Student: The target is a GyrI-like small molecule binding domain-containing protein from Bacillota, and its sequence, perhaps one domain of the whole, is: MKVEWRKQEKEFYIASKKGALLEIPTYQYLLIAGQGDPNGEGFGQAVQALYSFSYGIKMGLKKRTLPEANDYTVFPLEGIWTTTNARAVTEVLDKNDLQYQIMIRQPDFVTAAYVAEIRQEKSGTPLIDQVQFTTLTDGLAYQMLHIGPYDEEAATFQKMEANLAEQGLKKRLLAGYHHREIYLSDPRRTAPEKMKTTLRLFVESQ
The binder is a nanobody, which starts as: QVQLQESGGGLVQAGGSLRLSCAASGNIDDIISEGWYRQAPGKEREFVAAIGFLGATLYADSVKGRFTISRDNAKNTVYLQMNSLKPEDTAVYYCASLDLGYWGQGTQVTVSS

Structure prediction before any mutation:
């Protein structure tokens, strides 16, 4: 059976507008860390590296195995975000202080040995050697669909935080990162007011 | 519903060029990645090129350096510029939405020696 995240794991990726509490399992990821303004060239190069690697894995795996055994739709781009300025919570955020890890989930049948083979095949791609293959576990998380431009996410996060307080939950860091974003639209092709992004806060009981 | 329509195929001499187009229509706001596949007679369909999030591109090794994928978002059209064509490039070329699983009808490219 082909693994299709839009159909089989919809609730994990396409959040409701009202918000939902979920237990997110351990996933394995191709992941690359970066810093600074996501509108800069560094972010675009990191996206290119992840995209090249992820499709390289999918196409190379299909070539090496029986077609129906290991077929899947490549997972959406995700990012976890924080800032280098720990005091920026009460001040205007300078985008140059942003820290991120952007990533694309890999299905469980993708092995580290196979990832190493594809890395070698992609050795000419900029930043390819900075892409890590690792696991992360978000655990208990609260997520909500954001419809609109990225610059309006603060209002959605404020709504999410209010909902957490009502439920006796508080935000938790994941390895120093404040939240996850799952990108369901391409900003180069979808009008800002129509863009869809799943926003995920890591949470725990107060 | 997404409809994909290819155009620009034809007969060309080896060493020549062609440009394929893939126009997308319907509910296109959910499309992130689009690409080209090809199928030669008696062979399995194979990946050629893709363009996705933030314009990231991917090419099969057999076409890298000769083919260029691009996208005009105002026209909702993806292009495949094919240069230095070889008889081995002869195939039906299919446009696809890689995320959503929609396919075009295909356009024939024939490269004569």
What does the site look like?

Tutor: It pairs a greasy patch with a charged rim. Target helices offer Phe43, Val47, Tyr51, Tyr55 and Met59; nearby loops add Leu77, Asp186, Pro187, Arg188 and Arg189, with Lys194 and Lys196 close by. The binder's CDR2 covers much of the patch, while acidic CDR1 residues face the basic rim. Numbering runs straight along each chain, not by an antibody scheme. Structures and outcomes alike are computed: no laboratory affinity measurement backs them, so whether any version really binds is unknown.

Student: The first trial is p.Phe53Asn, in CDR2. Phe53 rests against target Val47, Leu77, Tyr183, Asp186 and Pro187. Say whether the mutation raises predicted binding.

Tutor: It doesn't; it lowers it by a large margin in the predictions, so the start remains the current lead. Asn53 keeps Asp186 and meets Tyr51, but loses the rest. A small polar side chain probably fills this greasy pocket poorly.

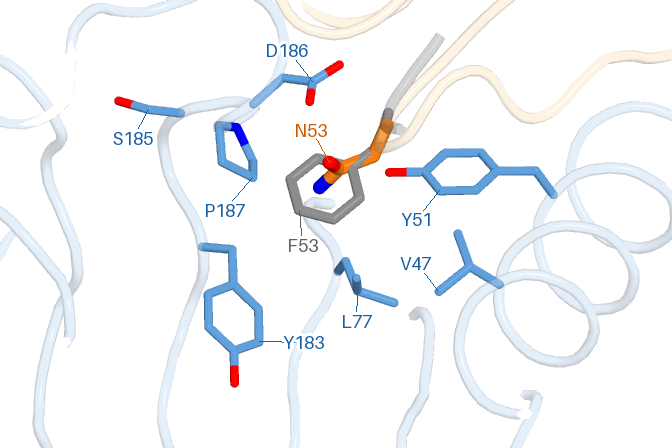
p.Phe53Asn in close-up, with the old side chain gray, the new one orange and target residues including Val47, Leu77, Tyr183 and Pro187 blue. Each close-up shows one of several predicted models, with close polar atoms joined by dashes; the discussion ignores those that don't recur across predictions.

Student: Next is p.Phe53Trp, at the same position with the same contacts to lose. With respect to the target, is this variant predicted to be an improvement on the current lead?

Tutor: No, a step backward is predicted, and Phe53 stays. Trp53 keeps all of the old contacts, adds Phe43, and its side chain hydrogen-bonds to the backbone of Ser185. The contacts alone don't explain the drop; the larger ring may simply fit less comfortably.

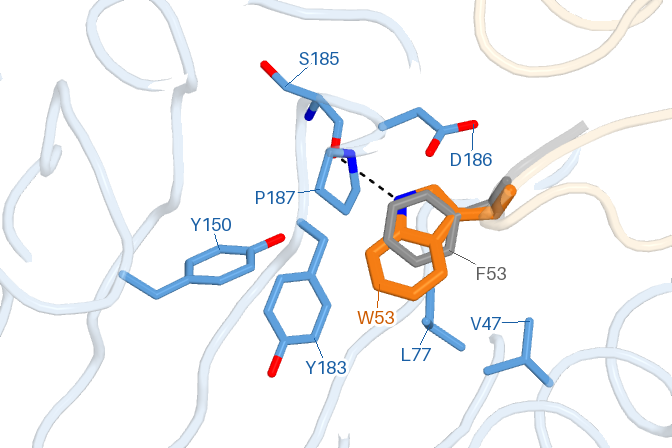
p.Phe53Trp in close-up, with target residues including Val47, Leu77, Tyr183, Ser185 and Pro187.

Student: The third trial is p.Asp30Glu + p.Leu98Ile. Asp30, in CDR1, forms a salt bridge with target Lys196; Leu98, in CDR3, lies against target Tyr55. Does the pair sacrifice predicted binding strength?

Tutor: Yes, strength is sacrificed, and heavily, by the prediction; the lead is unchanged. Glu30 loses the salt bridge, leaving a backbone hydrogen bond to Arg6, and Ile98 has no lasting contact with the target. Either loss could matter, and this trial can't separate them.

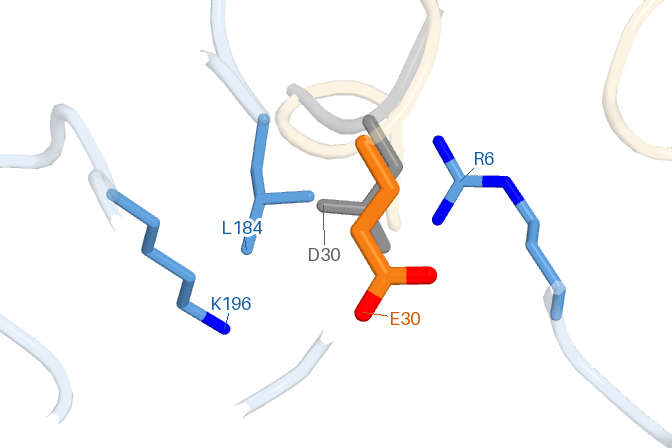
The p.Asp30Glu part of the trial in close-up, with target residues Arg6, Leu184 and Lys196.

Student: Now p.Asp30Thr alone, again replacing the partner of Lys196. Would you expect it to help this binder engage the target?

Tutor: No, it should hinder engagement badly, according to the model, so Asp30 stays. Thr30 also makes a backbone hydrogen bond to Arg6, but it has no charge to offer Lys196. Losing that attraction is the likely cause.

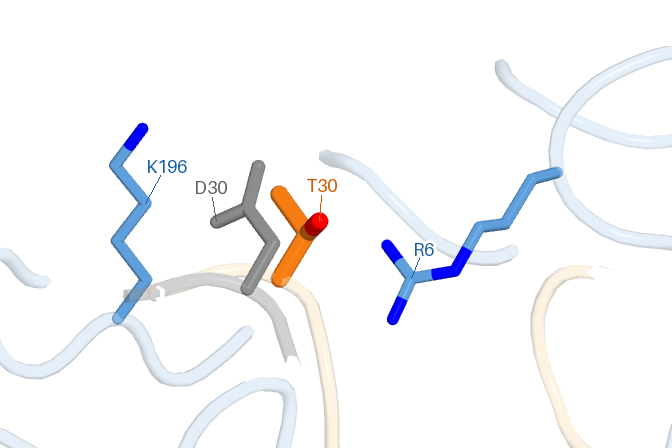
p.Asp30Thr in close-up, with target residues Arg6 and Lys196.

Student: In CDR3, the next trial is p.Leu98Met + p.Asp99Gly. Leu98 covers Tyr55, and Asp99 makes only slight contact with target Arg6 and Thr73. Does the pair make this a weaker binder of the target?

Tutor: Yes, much weaker by prediction, and the lead stands. The model can't settle on how this variant sits, so there are no new contacts to interpret. Nor can the blame be divided between the two mutations.

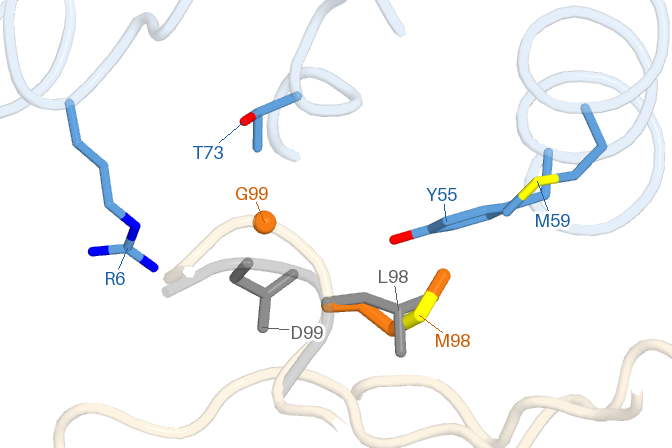
p.Leu98Met + p.Asp99Gly laid onto the earlier design's pose, with target residues Arg6, Tyr55, Met59 and Thr73.

Student: Back in CDR2, p.Leu58Phe replaces a leucine that touches target Tyr55. Were the binder to carry it, how would it fare against the current lead?

Tutor: Likely better, the predictions say, so Phe58 is carried forward. It still meets Tyr55 and now reaches Ser52, Gly56 and Lys122 of the target as well. Its wider hydrophobic surface probably helps.

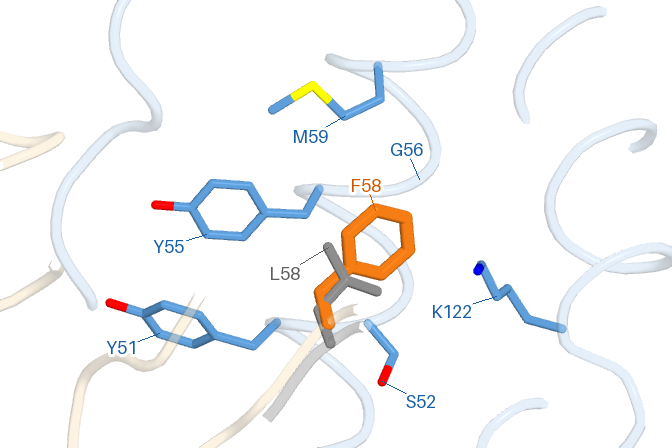
p.Leu58Phe in close-up, with target residues including Ser52, Tyr55, Gly56 and Lys122.

Student: With Phe58 in place, the next mutation is p.Gly55Tyr. Gly55, in CDR2, only grazes target Gln48 and Asp186. Say whether the change raises predicted binding.

Tutor: It doesn't; it lowers it, so Gly55 stays for now. Tyr55 of the binder lies against target Arg188 and its side chain hydrogen-bonds to that residue's backbone. Those look like gains, so the contacts don't account for the result.

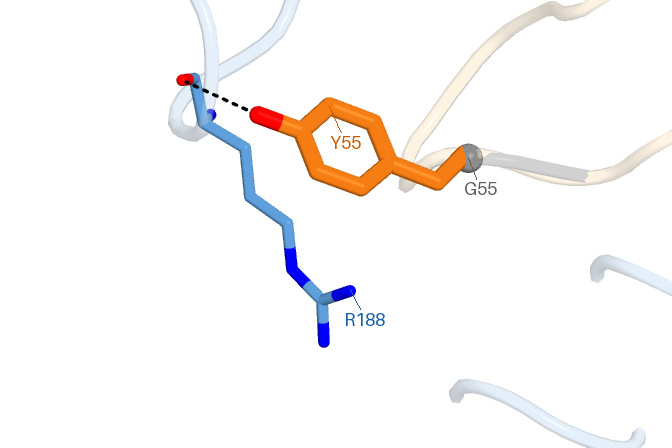
p.Gly55Tyr in close-up, with target residue Arg188.

Student: Then comes p.Gly52Ala + p.Asp99Tyr. Gly52, in CDR2, lightly touches target Tyr51 and Asp186; Asp99, in CDR3, does the same with Arg6, Thr73 and Val74. Is this variant predicted to be an improvement on the current lead?

Tutor: No, a large step backward is predicted, and neither mutation is kept. Again the model finds no dependable placement, so contacts can't explain the fall. The trial doesn't show which change is responsible.

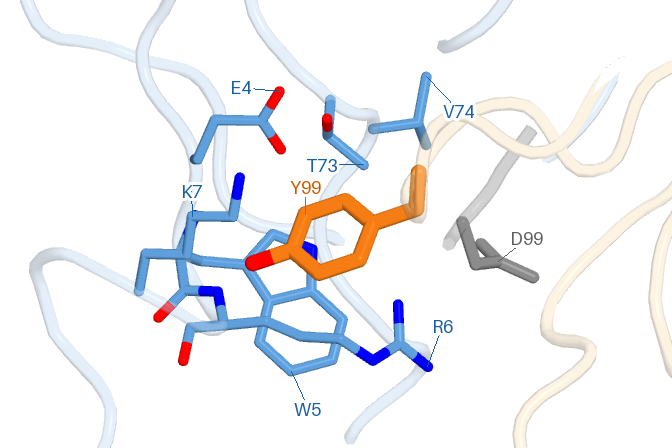
The p.Asp99Tyr part of the trial laid onto the earlier design's pose, with target residues including Arg6, Thr73 and Val74.

Student: Trial nine is p.Gly55Asp + p.Phe58Ile. Gly55 still only grazes Gln48 and Asp186, while Phe58 covers Ser52, Tyr55, Gly56 and Lys122. Does the pair sacrifice predicted binding strength?

Tutor: No, strength is predicted to improve, and both mutations join the current lead. Asp55 forms a salt bridge with target Arg188, though it sits near the like-charged Asp186. Ile58 touches Tyr51 and Tyr55. The new charge pairing may help, but the credit can't be split.

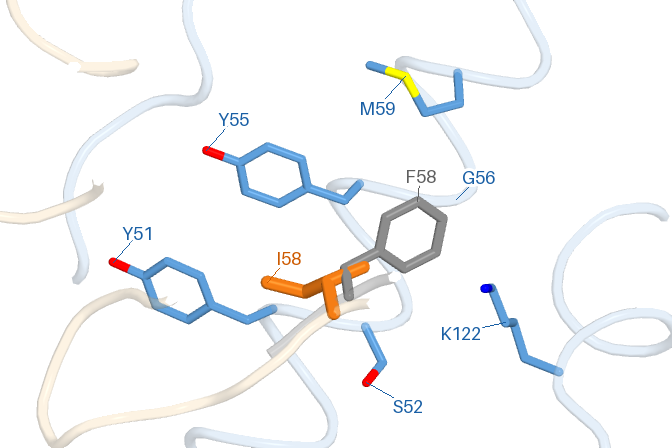
The p.Phe58Ile part of the trial in close-up, with target residues including Tyr51, Ser52, Tyr55 and Lys122.

Student: Next door is p.Ala56Gln + p.Thr57Ser. Ala56 sits against target Gln48 and Tyr51, and Thr57 makes a backbone hydrogen bond to Gln48. Would you expect the pair to help the binder engage the target?

Tutor: No, it should hinder engagement severely, by the model's reckoning, so both originals stay. Gln56 touches Val47 and Gln48 but leaves Tyr51, and Ser57 loses its hydrogen bond. A longer, polar side chain at 56 may suit this tight stretch badly, though the two effects remain tangled.

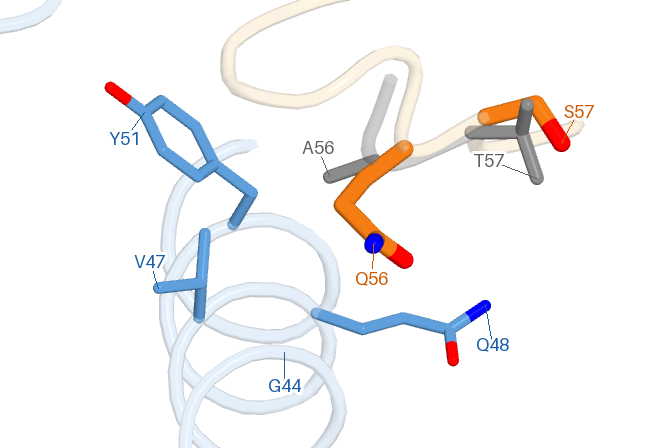
p.Ala56Gln + p.Thr57Ser in close-up, with target residues Gly44, Val47, Gln48 and Tyr51.

Student: Now p.Gly52Ala by itself, on the lead carrying Asp55 and Ile58. Gly52 still has only faint contact with Tyr51 and Asp186. Does it make this a weaker binder of the target?

Tutor: No, a stronger one is predicted, and Ala52 is carried forward. Its small methyl group rests against target Tyr51, probably adding a little hydrophobic contact without demanding much room.

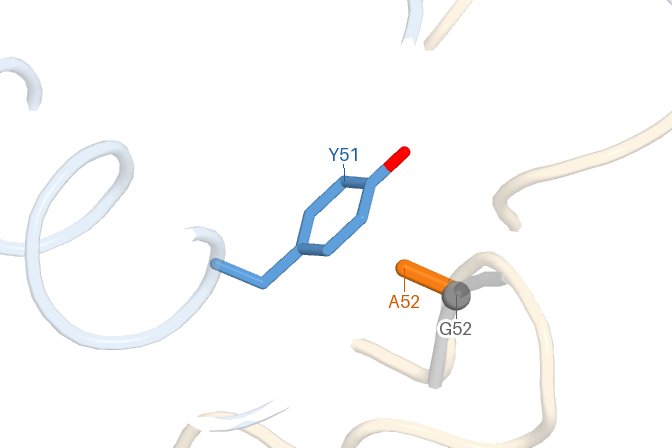
p.Gly52Ala in close-up, with target residue Tyr51.

Student: The next mutation is p.Leu54Asp. Leu54, in CDR2, lies against target Phe43, Pro187 and Arg188, and its backbone hydrogen-bonds to Asp186 and Arg188. Were the binder to carry Asp54, how would it fare against the current lead?

Tutor: Likely worse, on the computed evidence, so Leu54 stays. Asp54 keeps the backbone bonds and gains a salt bridge with Arg188, but Asp55 loses its own bridge to that arginine. Contact with Phe43 and Pro187 also goes, and a charged group is probably a poor substitute there.

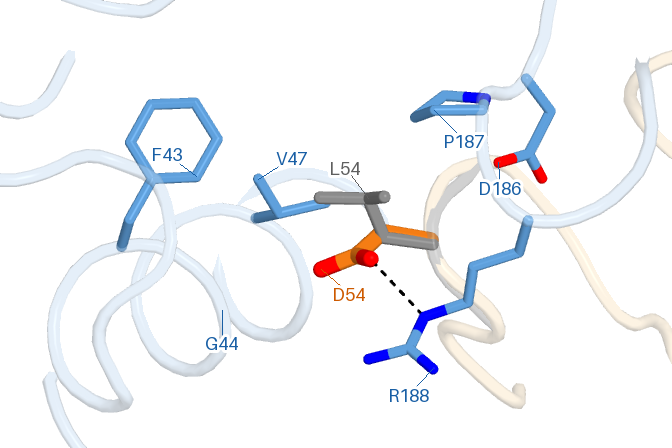
p.Leu54Asp in close-up, with target residues including Phe43, Asp186, Pro187 and Arg188.

Student: Then p.Phe53Pro + p.Leu54Ile. Phe53 now touches Tyr51, Leu77, Tyr183, Asp186 and Pro187; Leu54 has the contacts just described. Say whether the pair raises predicted binding.

Tutor: It doesn't; it lowers it, and the lead is unchanged. Pro53 keeps only Tyr51 and Asp186. Ile54 meets Val47 and Pro187 but loses Phe43 and Arg188. The shrunken contact at 53 is a plausible cause, though Ile54 may share the blame.

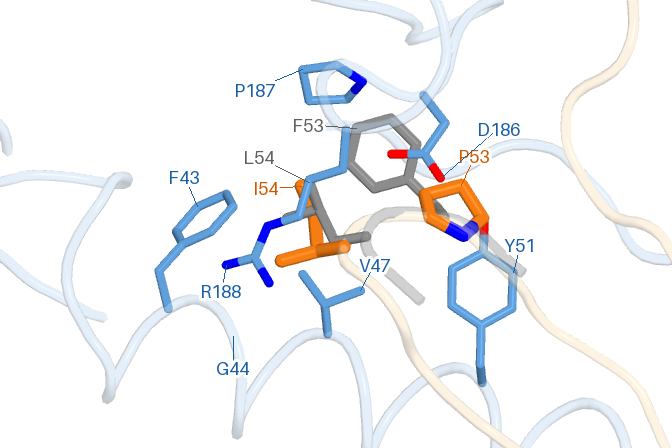
p.Phe53Pro + p.Leu54Ile in close-up, with target residues including Phe43, Tyr51, Asp186, Pro187 and Arg188.

Student: In CDR1, p.Ile32Val trims a side chain resting on target Leu184 and Ser185. Is the variant predicted to be an improvement on the current lead?

Tutor: No, roughly equal, so Ile32 is kept. Val32 holds on to Ser185 and lets go of Leu184, while Phe53 picks up Ser185. Both side chains are hydrophobic and similar in size, which probably explains the small effect.

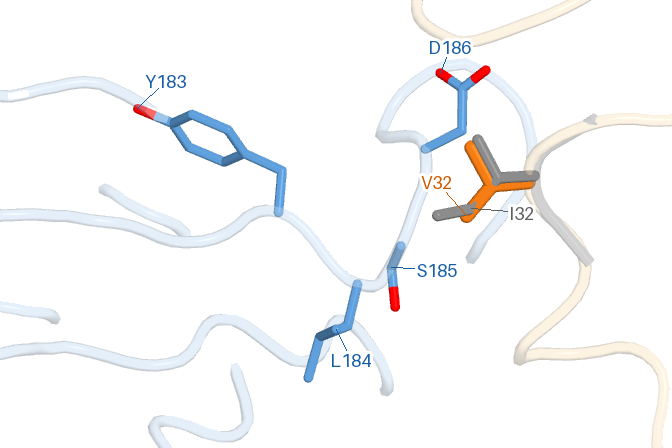
p.Ile32Val in close-up, with target residues Tyr183, Leu184, Ser185 and Asp186.

Student: Last is p.Ser33Trp, also in CDR1, where Ser33 barely reaches target Tyr55. Does it sacrifice predicted binding strength?

Tutor: Yes, some strength is sacrificed in the prediction, so Ser33 stays. Trp33 stacks up contact with Tyr55, including a hydrogen bond, but Leu98 loses its hold on that same tyrosine. The bulky newcomer may be crowding out a useful neighbor.

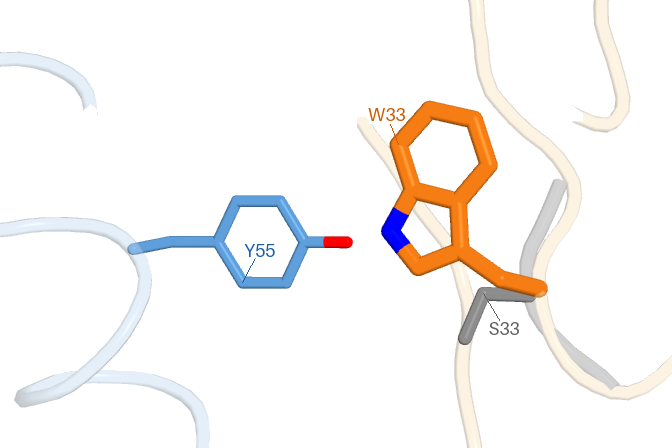
p.Ser33Trp in close-up, with target residue Tyr55.

Student: So which design finishes as the overall best?

Tutor: The one carrying p.Gly52Ala, p.Gly55Asp and p.Leu58Ile relative to the start, predicted to be far better than it. Its sequence is: QVQLQESGGGLVQAGGSLRLSCAASGNIDDIISEGWYRQAPGKEREFVAAIAFLDATIYADSVKGRFTISRDNAKNTVYLQMNSLKPEDTAVYYCASLDLGYWGQGTQVTVSS

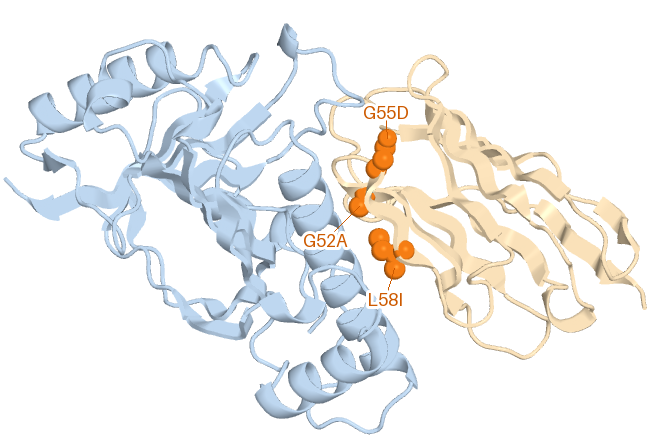
The whole final complex, with the target pale blue, the binder pale orange and the side chains that differ from the start shown as orange spheres.

Student: What does this target want from a binder?

Tutor: The predictions favor a hydrophobic CDR2 center with acidic residues around it. Keep Phe at 53: Asn and Trp each fare worse, as does Pro alongside Ile54. Keep Leu at 54, where Asp loses ground. At 58 a hydrophobic side chain suits the target's tyrosines; Phe beats Leu alone, while Ile is proven only alongside Asp55. A small Ala at 52 helps by itself.

Student: And the charges?

Tutor: Asp30 should face Lys196; Thr fails there, and Glu fares badly too, though with Ile98 beside it. Asp55 near Arg188 looks favorable, with credit shared with Ile58, whereas Tyr at 55 is disfavored. Asp29 and Glu34 also pair with basic target residues, but no trial tests them.

Student: What should be avoided?

Tutor: Bulk at 33, and casual changes at 56 and 57, or at 98 and 99. Those pairs were never untangled, although Tyr99 looks suspect because Ala52 later helps without it, on a somewhat different lead. Position 32 is more forgiving: Val does about as well as Ile. Above all, an added contact is no guarantee of a better prediction, as Trp53 and Tyr55 show.